# Editing a minibinder against a Nedd8-like protein

Let's begin with the surface our binder covers: a face of strands and adjoining loops on a Nedd8-like protein from Pezizomycotina, where hydrophobic side chains lie among positively charged ones.

Here is the target: MQIKVRTLTGKEIELDIEPDTKVAHIKEKVEEKEGIPPVQQRLIFGGKQMVDDKTATDYQLEGGATLHLVLALRGGRW

And here is our starting minibinder, 71 residues long: SMPIEEFSEEDRFNYRLLLSLLKIYMEEEEEPEDLYETLMIYANIIERRSPALRERIREIKEEAERIYRAQ

Its first two helices lie against that face. Each candidate carries a few edits to the best design so far, the incumbent, and every edited residue belongs to the binder. All structures and binding effects here are computed; none is measured.

## E37D and Y42W

On helix 2, E37 forms a salt bridge with target R74, while Y42 rests on target L8 and V70 and hydrogen-bonds to the L71 backbone. Note that this pair weakens predicted affinity. No reliable binding arrangement emerges. Tryptophan may fit poorly, or aspartate may fall short of the arginine.

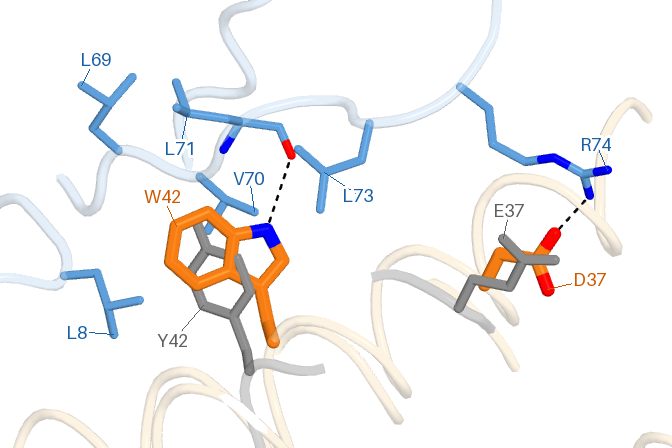
Y42W and E37D, with old side chains gray, new ones orange, and target L8, L69, V70, L71, L73 and R74 blue. Each close-up shows one of several predicted models, with close polar atoms joined by dashes; the text counts only contacts that most of the models share.

## E9W, I24E and Y42W

On helix 1, E9 pairs with target R6, and I24 covers target I44, G47, K48 and Q49; Y42 again starts on target L8 and V70. With these edits, modelled binding appears diminished. The binder's placement is uncertain, though a charge beside hydrophobic target I44 could be costly.

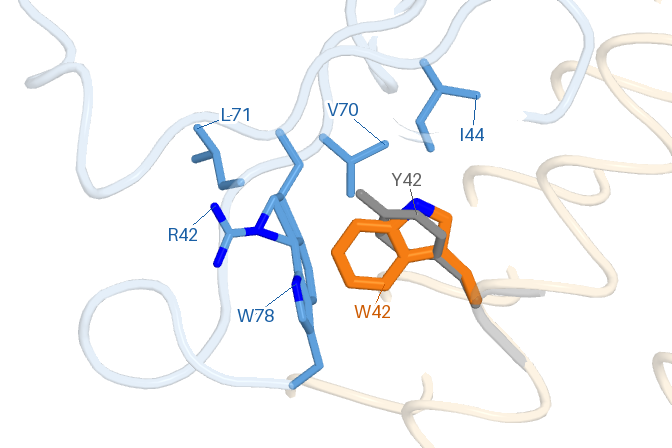
Y42W, with the old binder laid onto the new pose, and target R42, I44, V70, L71 and W78.

## F13T, D34I and Y42W

F13, on helix 1, lies against target R6, T66 and H68. D34, on helix 2, pairs with target R42 and contacts R74, and Y42 reaches the target's L71 backbone. This variant is predicted to bind less tightly than the incumbent, and its contacts are unresolved. Y42W is the common suspect so far, but it never comes alone.

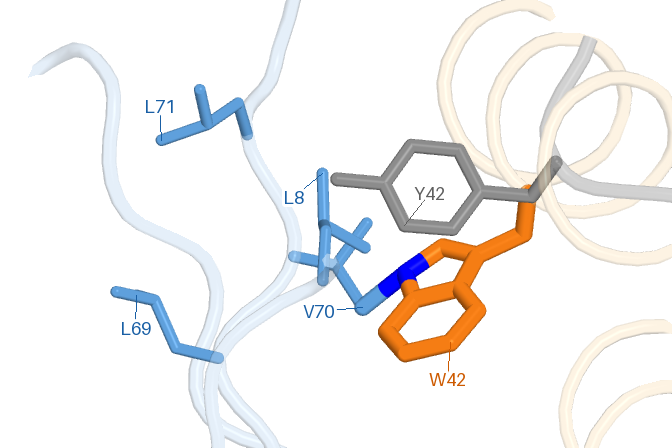
Y42W with target L8, L69, V70 and L71.

## E37Y, T38I and R49F

Along helix 2, E37 pairs with target R74, T38 grazes target V70, L71 and L73, and R49 hydrogen-bonds to the target's L8 backbone. By prediction, these edits probably impair binding. Without a trustworthy structure, we can only suspect that the aromatic rings replace those polar contacts poorly.

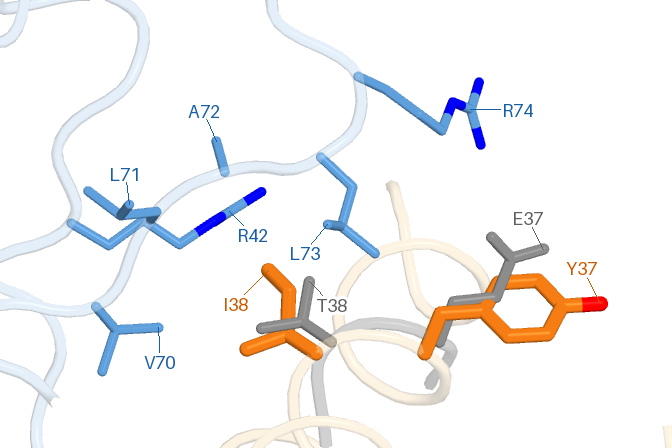
T38I and E37Y with target R42, V70, L71, A72, L73 and R74.

## R16E and I41R

R16, on helix 1, has no lasting target contact, and I41, on helix 2, leans on target L73. After these edits, the modelled binder likely binds tighter, and it becomes the incumbent.

The contacts don't explain why. E16 finds no steady partner, R41 only brushes target L73, and target R74 loses its packing with binder D34 and its salt bridge with E37. Perhaps a negative charge at position 16 better suits this positive face.

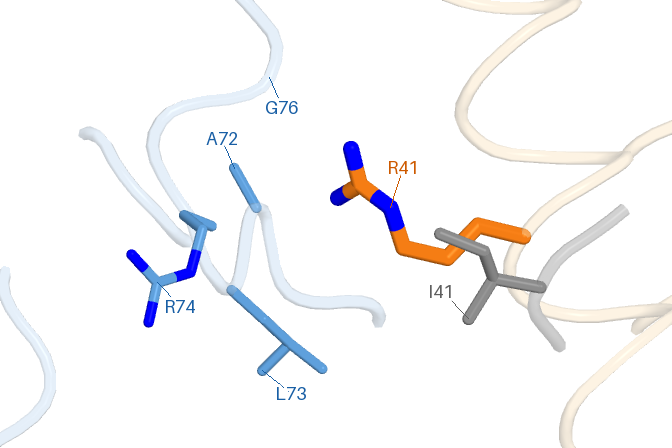
I41R with target A72, L73, R74 and G76.

## I24D, E31W and R49L

In our new incumbent, I24 sits on target I44, K48 and Q49, loop residue E31 pairs with target R77, and R49 skims target L8 and T9. Note that this trio greatly weakens predicted affinity. No dependable pose emerges. Aspartate plausibly covers target I44 poorly, and tryptophan cannot form a salt bridge.

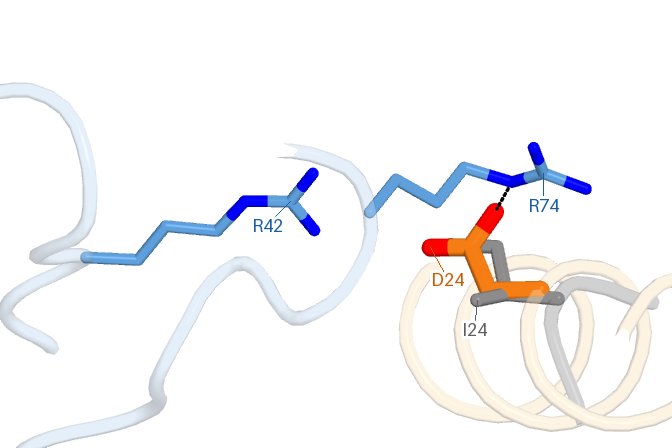
I24D, with the old binder laid onto the new pose, and target R42 and R74.

## K23Q and I24W

K23, on helix 1, just reaches target G47, while its neighbour I24 covers target I44. In the presence of these edits, computed binding appears sharply diminished. The geometry is uncertain, but tryptophan is hydrophobic too, so shape may matter at position 24.

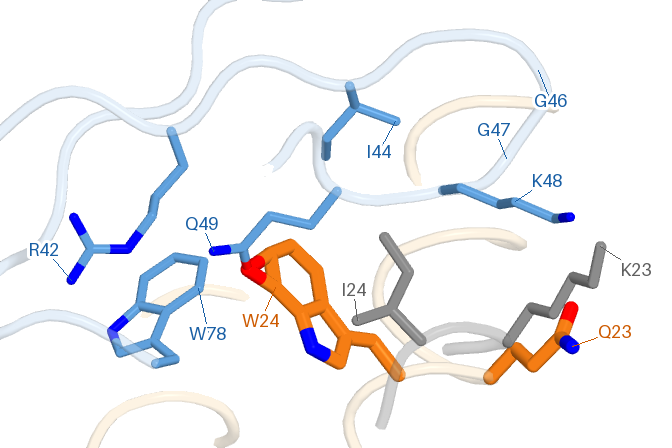
I24W and K23Q with target R42, I44, G46, G47, K48, Q49 and W78.

## I24Y and E31M

Again we edit I24, over target I44, and E31, the partner of target R77. The complex is predicted to hold far less tightly than the incumbent's. We cannot place the new side chains; a misfitting ring or the missing charge could be responsible.

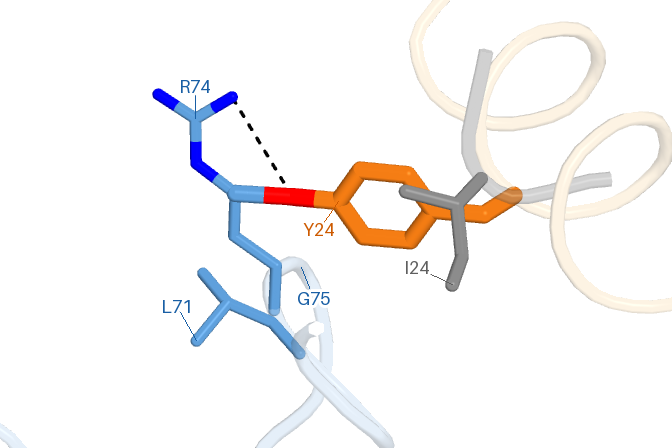
I24Y, with the old binder laid onto the new pose, and target L71, R74 and G75.

## F13Y and L21I

On helix 1, F13 touches target R6 and H68, and L21 touches target I44 and V70. These edits probably make little difference to predicted binding, so the incumbent stays.

Y13 keeps the packing and adds a hydrogen bond to target H68, while I21 retains only target V70. Binder L17 loses target V70, and binder E31 gains a salt bridge to target R42. The gains may offset the losses.

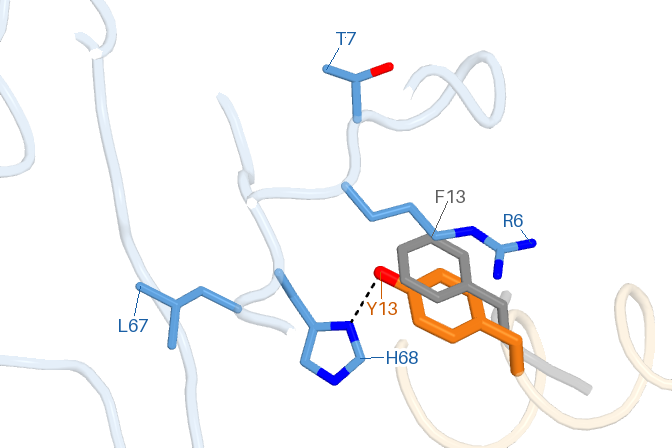
F13Y with target R6, T7, L67 and H68.

## I24Y, R41L and R49V

I24 lies against target I44, K48 and Q49, whereas R41 merely grazes target L73, and R49 target L8 and T9. After these edits, the binder is expected to bind much more loosely. Its position is unresolved. Having appeared in two large losses, I24Y is a reasonable suspect.

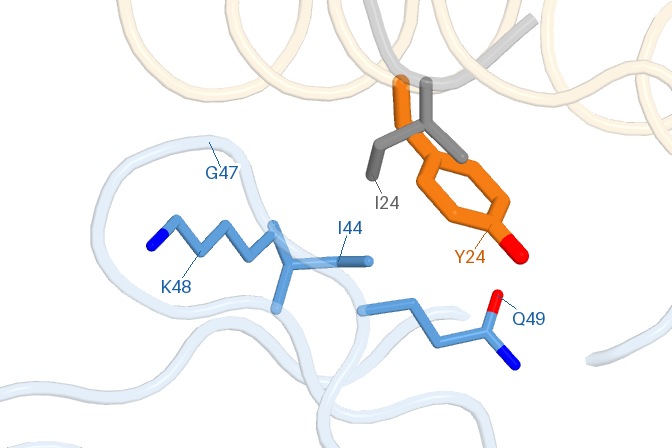
I24Y with target I44, G47, K48 and Q49.

## S20W and Y42L

S20, on helix 1, nestles against target G47, and Y42 spans target L8, V70 and L71. Note that this pair weakens computed affinity considerably, leaving no clear pose. Tryptophan may crowd the target's loop, and leucine lacks tyrosine's reach and hydroxyl.

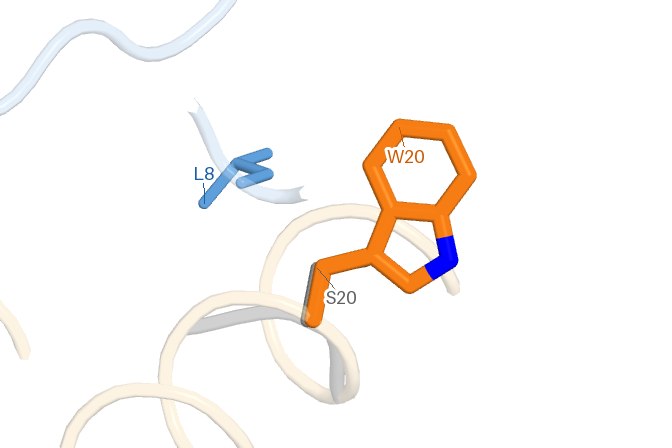
S20W, with the old binder laid onto the new pose, and target L8.

## D34K, E62A and Y68R

D34 pairs with target R42; E62 and Y68, on helix 3, make no persistent target contact. With these edits, modelled binding appears essentially unaffected, and we keep the incumbent.

K34 gives up the salt bridge and settles against target W78, as do binder L21 and I24. Binder E30 pairs with target R77, while L21 leaves target V70. New contacts with the target's tail may compensate for the reversed charge.

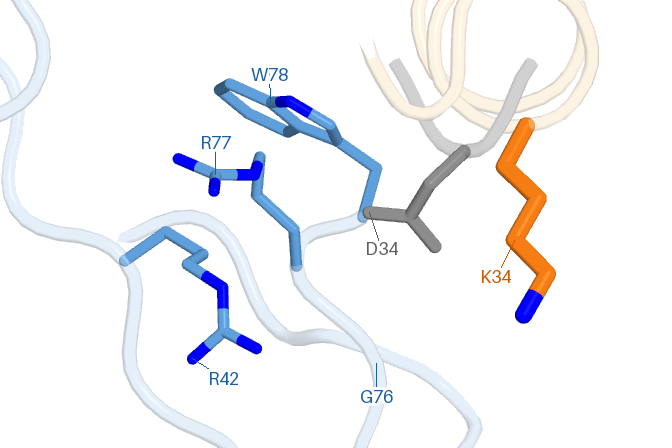
D34K with target R42, G76, R77 and W78.

## E10Q and D34E

E10, on helix 1, lightly touches target R6, and D34 bridges to target R42. This variant is predicted to bind about as tightly as the incumbent, which stays. Q10 hydrogen-bonds to target R6 and the L8 backbone, while E34 keeps the bridge and touches target W78. The added contacts bring no evident benefit.

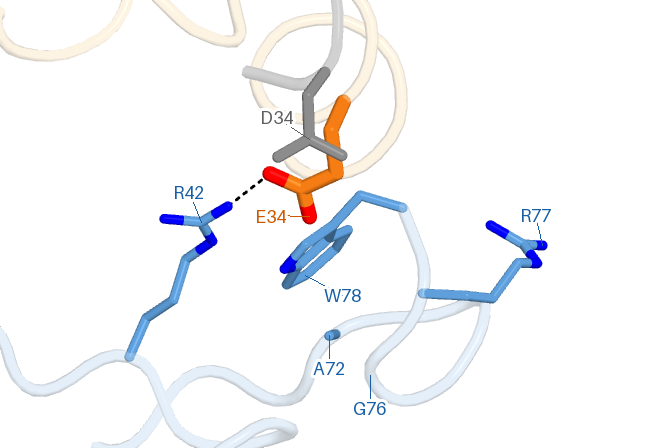
D34E with target R42, A72, G76, R77 and W78.

## E9I, E31P and Y42M

E9 and E31 form salt bridges with target R6 and R77, and Y42 hydrogen-bonds to the target's L71 backbone. In the prediction, these edits probably impair binding.

M42 still rests on target L8 and V70, but those polar links disappear. Binder F13 also loses target R6, and L21 loses target V70. New contacts, from binder N14 to target R6 and from binder P32 and D34 to target W78, apparently cannot make up the difference.

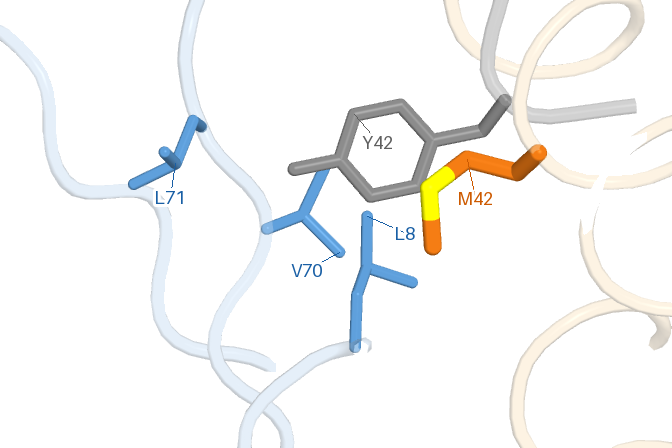
Y42M with target L8, V70 and L71.

## S20T, L21F and E31N

S20 meets target G47, L21 covers target I44 and V70, and E31 pairs with target R77. After these edits, the modelled binder likely binds far more loosely. No convincing arrangement emerges; larger side chains at 20 and 21 may hold helix 1 off the surface.

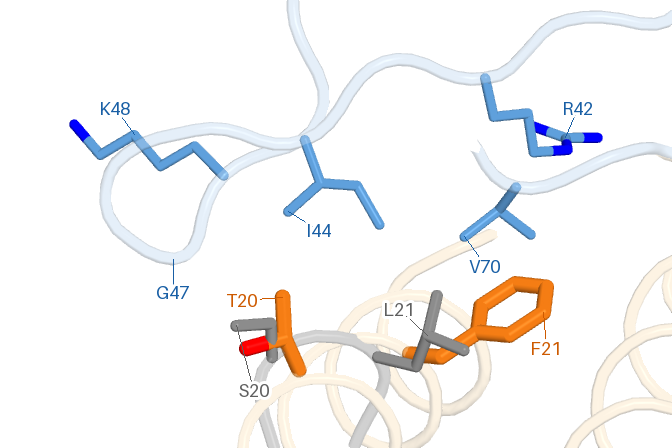
S20T and L21F with target R42, I44, G47, K48 and V70.

## I24M, E37V and Y42F

I24 covers target I44, E37 currently has no steady partner, and Y42 bonds to the target's L71 backbone. Note that these edits sharply weaken predicted affinity. The new contacts are unknown, but phenylalanine lacks the hydroxyl and methionine lacks isoleucine's branching, and either could matter.

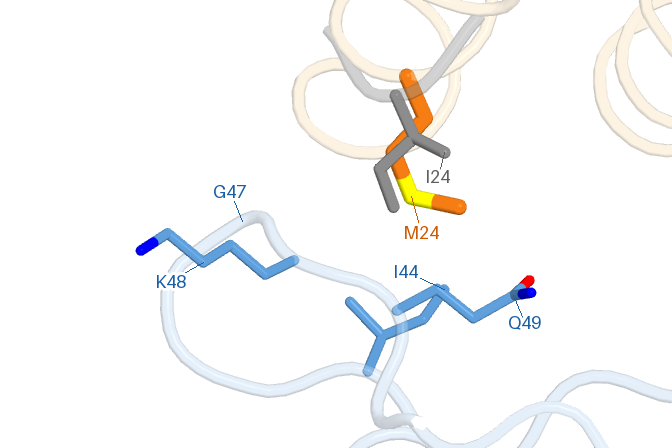
I24M with target I44, G47, K48 and Q49.

## L21W and Y42I

L21 and Y42 meet target V70 from different helices, also touching target I44 and L8 respectively. The computed complex holds much less tightly than the incumbent's, and its geometry is unreliable. Tryptophan might overfill one site while isoleucine underfills the other.

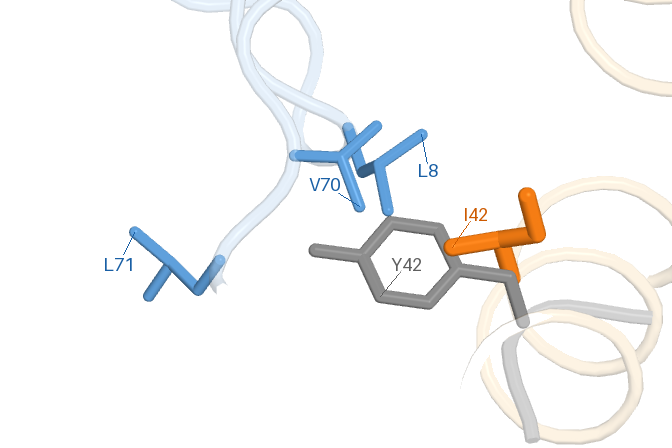
Y42I with target L8, V70 and L71.

## E10Q, D34E and I57V

E10 brushes target R6, D34 pairs with target R42, and I57, on helix 3, has no regular target contact. By prediction, these edits probably improve binding greatly, and all three are carried forward.

Q10 hydrogen-bonds to target R6 and the backbones of T7 and L8, and E34 keeps the salt bridge. Binder N14 now packs against target L8 and bonds to its backbone, and binder R41 bonds to the target's L71 backbone, although L21 loses target V70.

Remember that E10Q and D34E by themselves change little. The difference is I57V, which still has no steady target contact. Perhaps the smaller side chain lets the helices settle differently; whether it helps without the other two is untested.

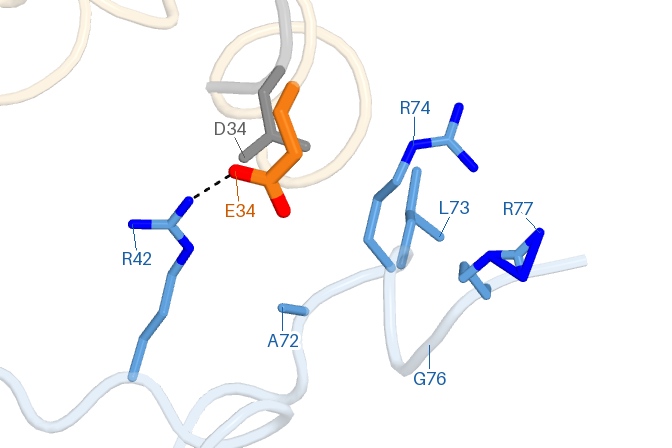
D34E with target R42, A72, L73, R74, G76 and R77.

## E16D, M26R and T38I

On helix 1, E16 now grazes target H68, and M26 has no lasting target contact. T38 skims target V70 through L73. After these edits, the binder is predicted to bind tighter, and it becomes the incumbent.

D16 hydrogen-bonds to target H68, I38 presses against target R42 and L73, and R26 has no steady partner. Binder K23 gains a bond to the target's G47 backbone, while R41 loses its bond to target L71. Fuller packing at 38 may help, though T38I also appears in an earlier losing candidate, so its companions seem to matter.

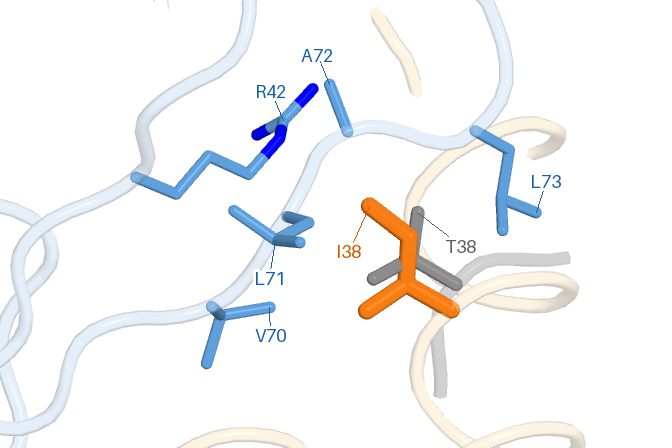
T38I with target R42, V70, L71, A72 and L73.

## What this target wants from a binder

Our best design carries E10Q, R16D, M26R, D34E, T38I, I41R and I57V. It is predicted to bind far better than the start, with a confidently modelled interface.

Here is its sequence: SMPIEEFSEQDRFNYDLLLSLLKIYREEEEEPEELYEILMRYANIIERRSPALRERVREIKEEAERIYRAQ

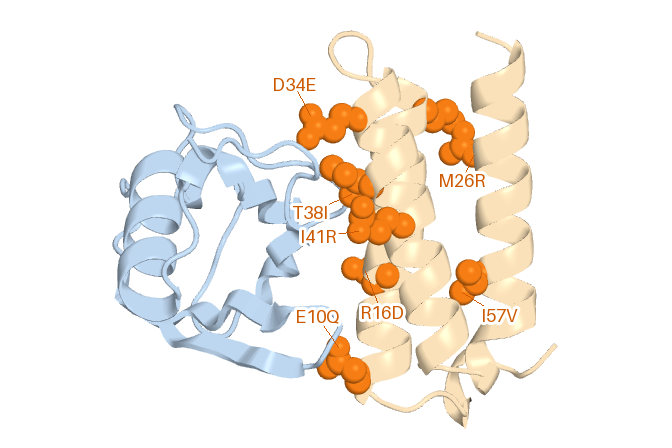
The whole final complex, with the target pale blue, the binder pale orange, and side chains that differ from the start as orange spheres.

The predictions favor a closely fitted hydrophobic centre. Binder L17, L21 and I24 cover the patch around target V70 and I44, an aromatic ring at 13 lies on target R6 and H68, I38 meets target L73, and I45 meets target L8. Tyrosine at binder position 42 both packs against target L8 and V70 and bonds to the L71 backbone.

Around that centre, they favor polar partners: acids at binder positions 9, 31, 34 and 37 for target R6, R42 and R74, amides at 10 and 14 for the backbone around target L8, and aspartate at 16 for target H68. This rim seems more forgiving, since even lysine at 34 is tolerated in one combination.

They disfavor replacing binder I24 or Y42 and, on thinner evidence, putting large rings at 20 or 21 or hydrophobic residues at 49. Every such candidate loses predicted affinity, though always with other edits present. And they favor valine at 57 alongside Q10 and E34, so look behind the interface as well as at it.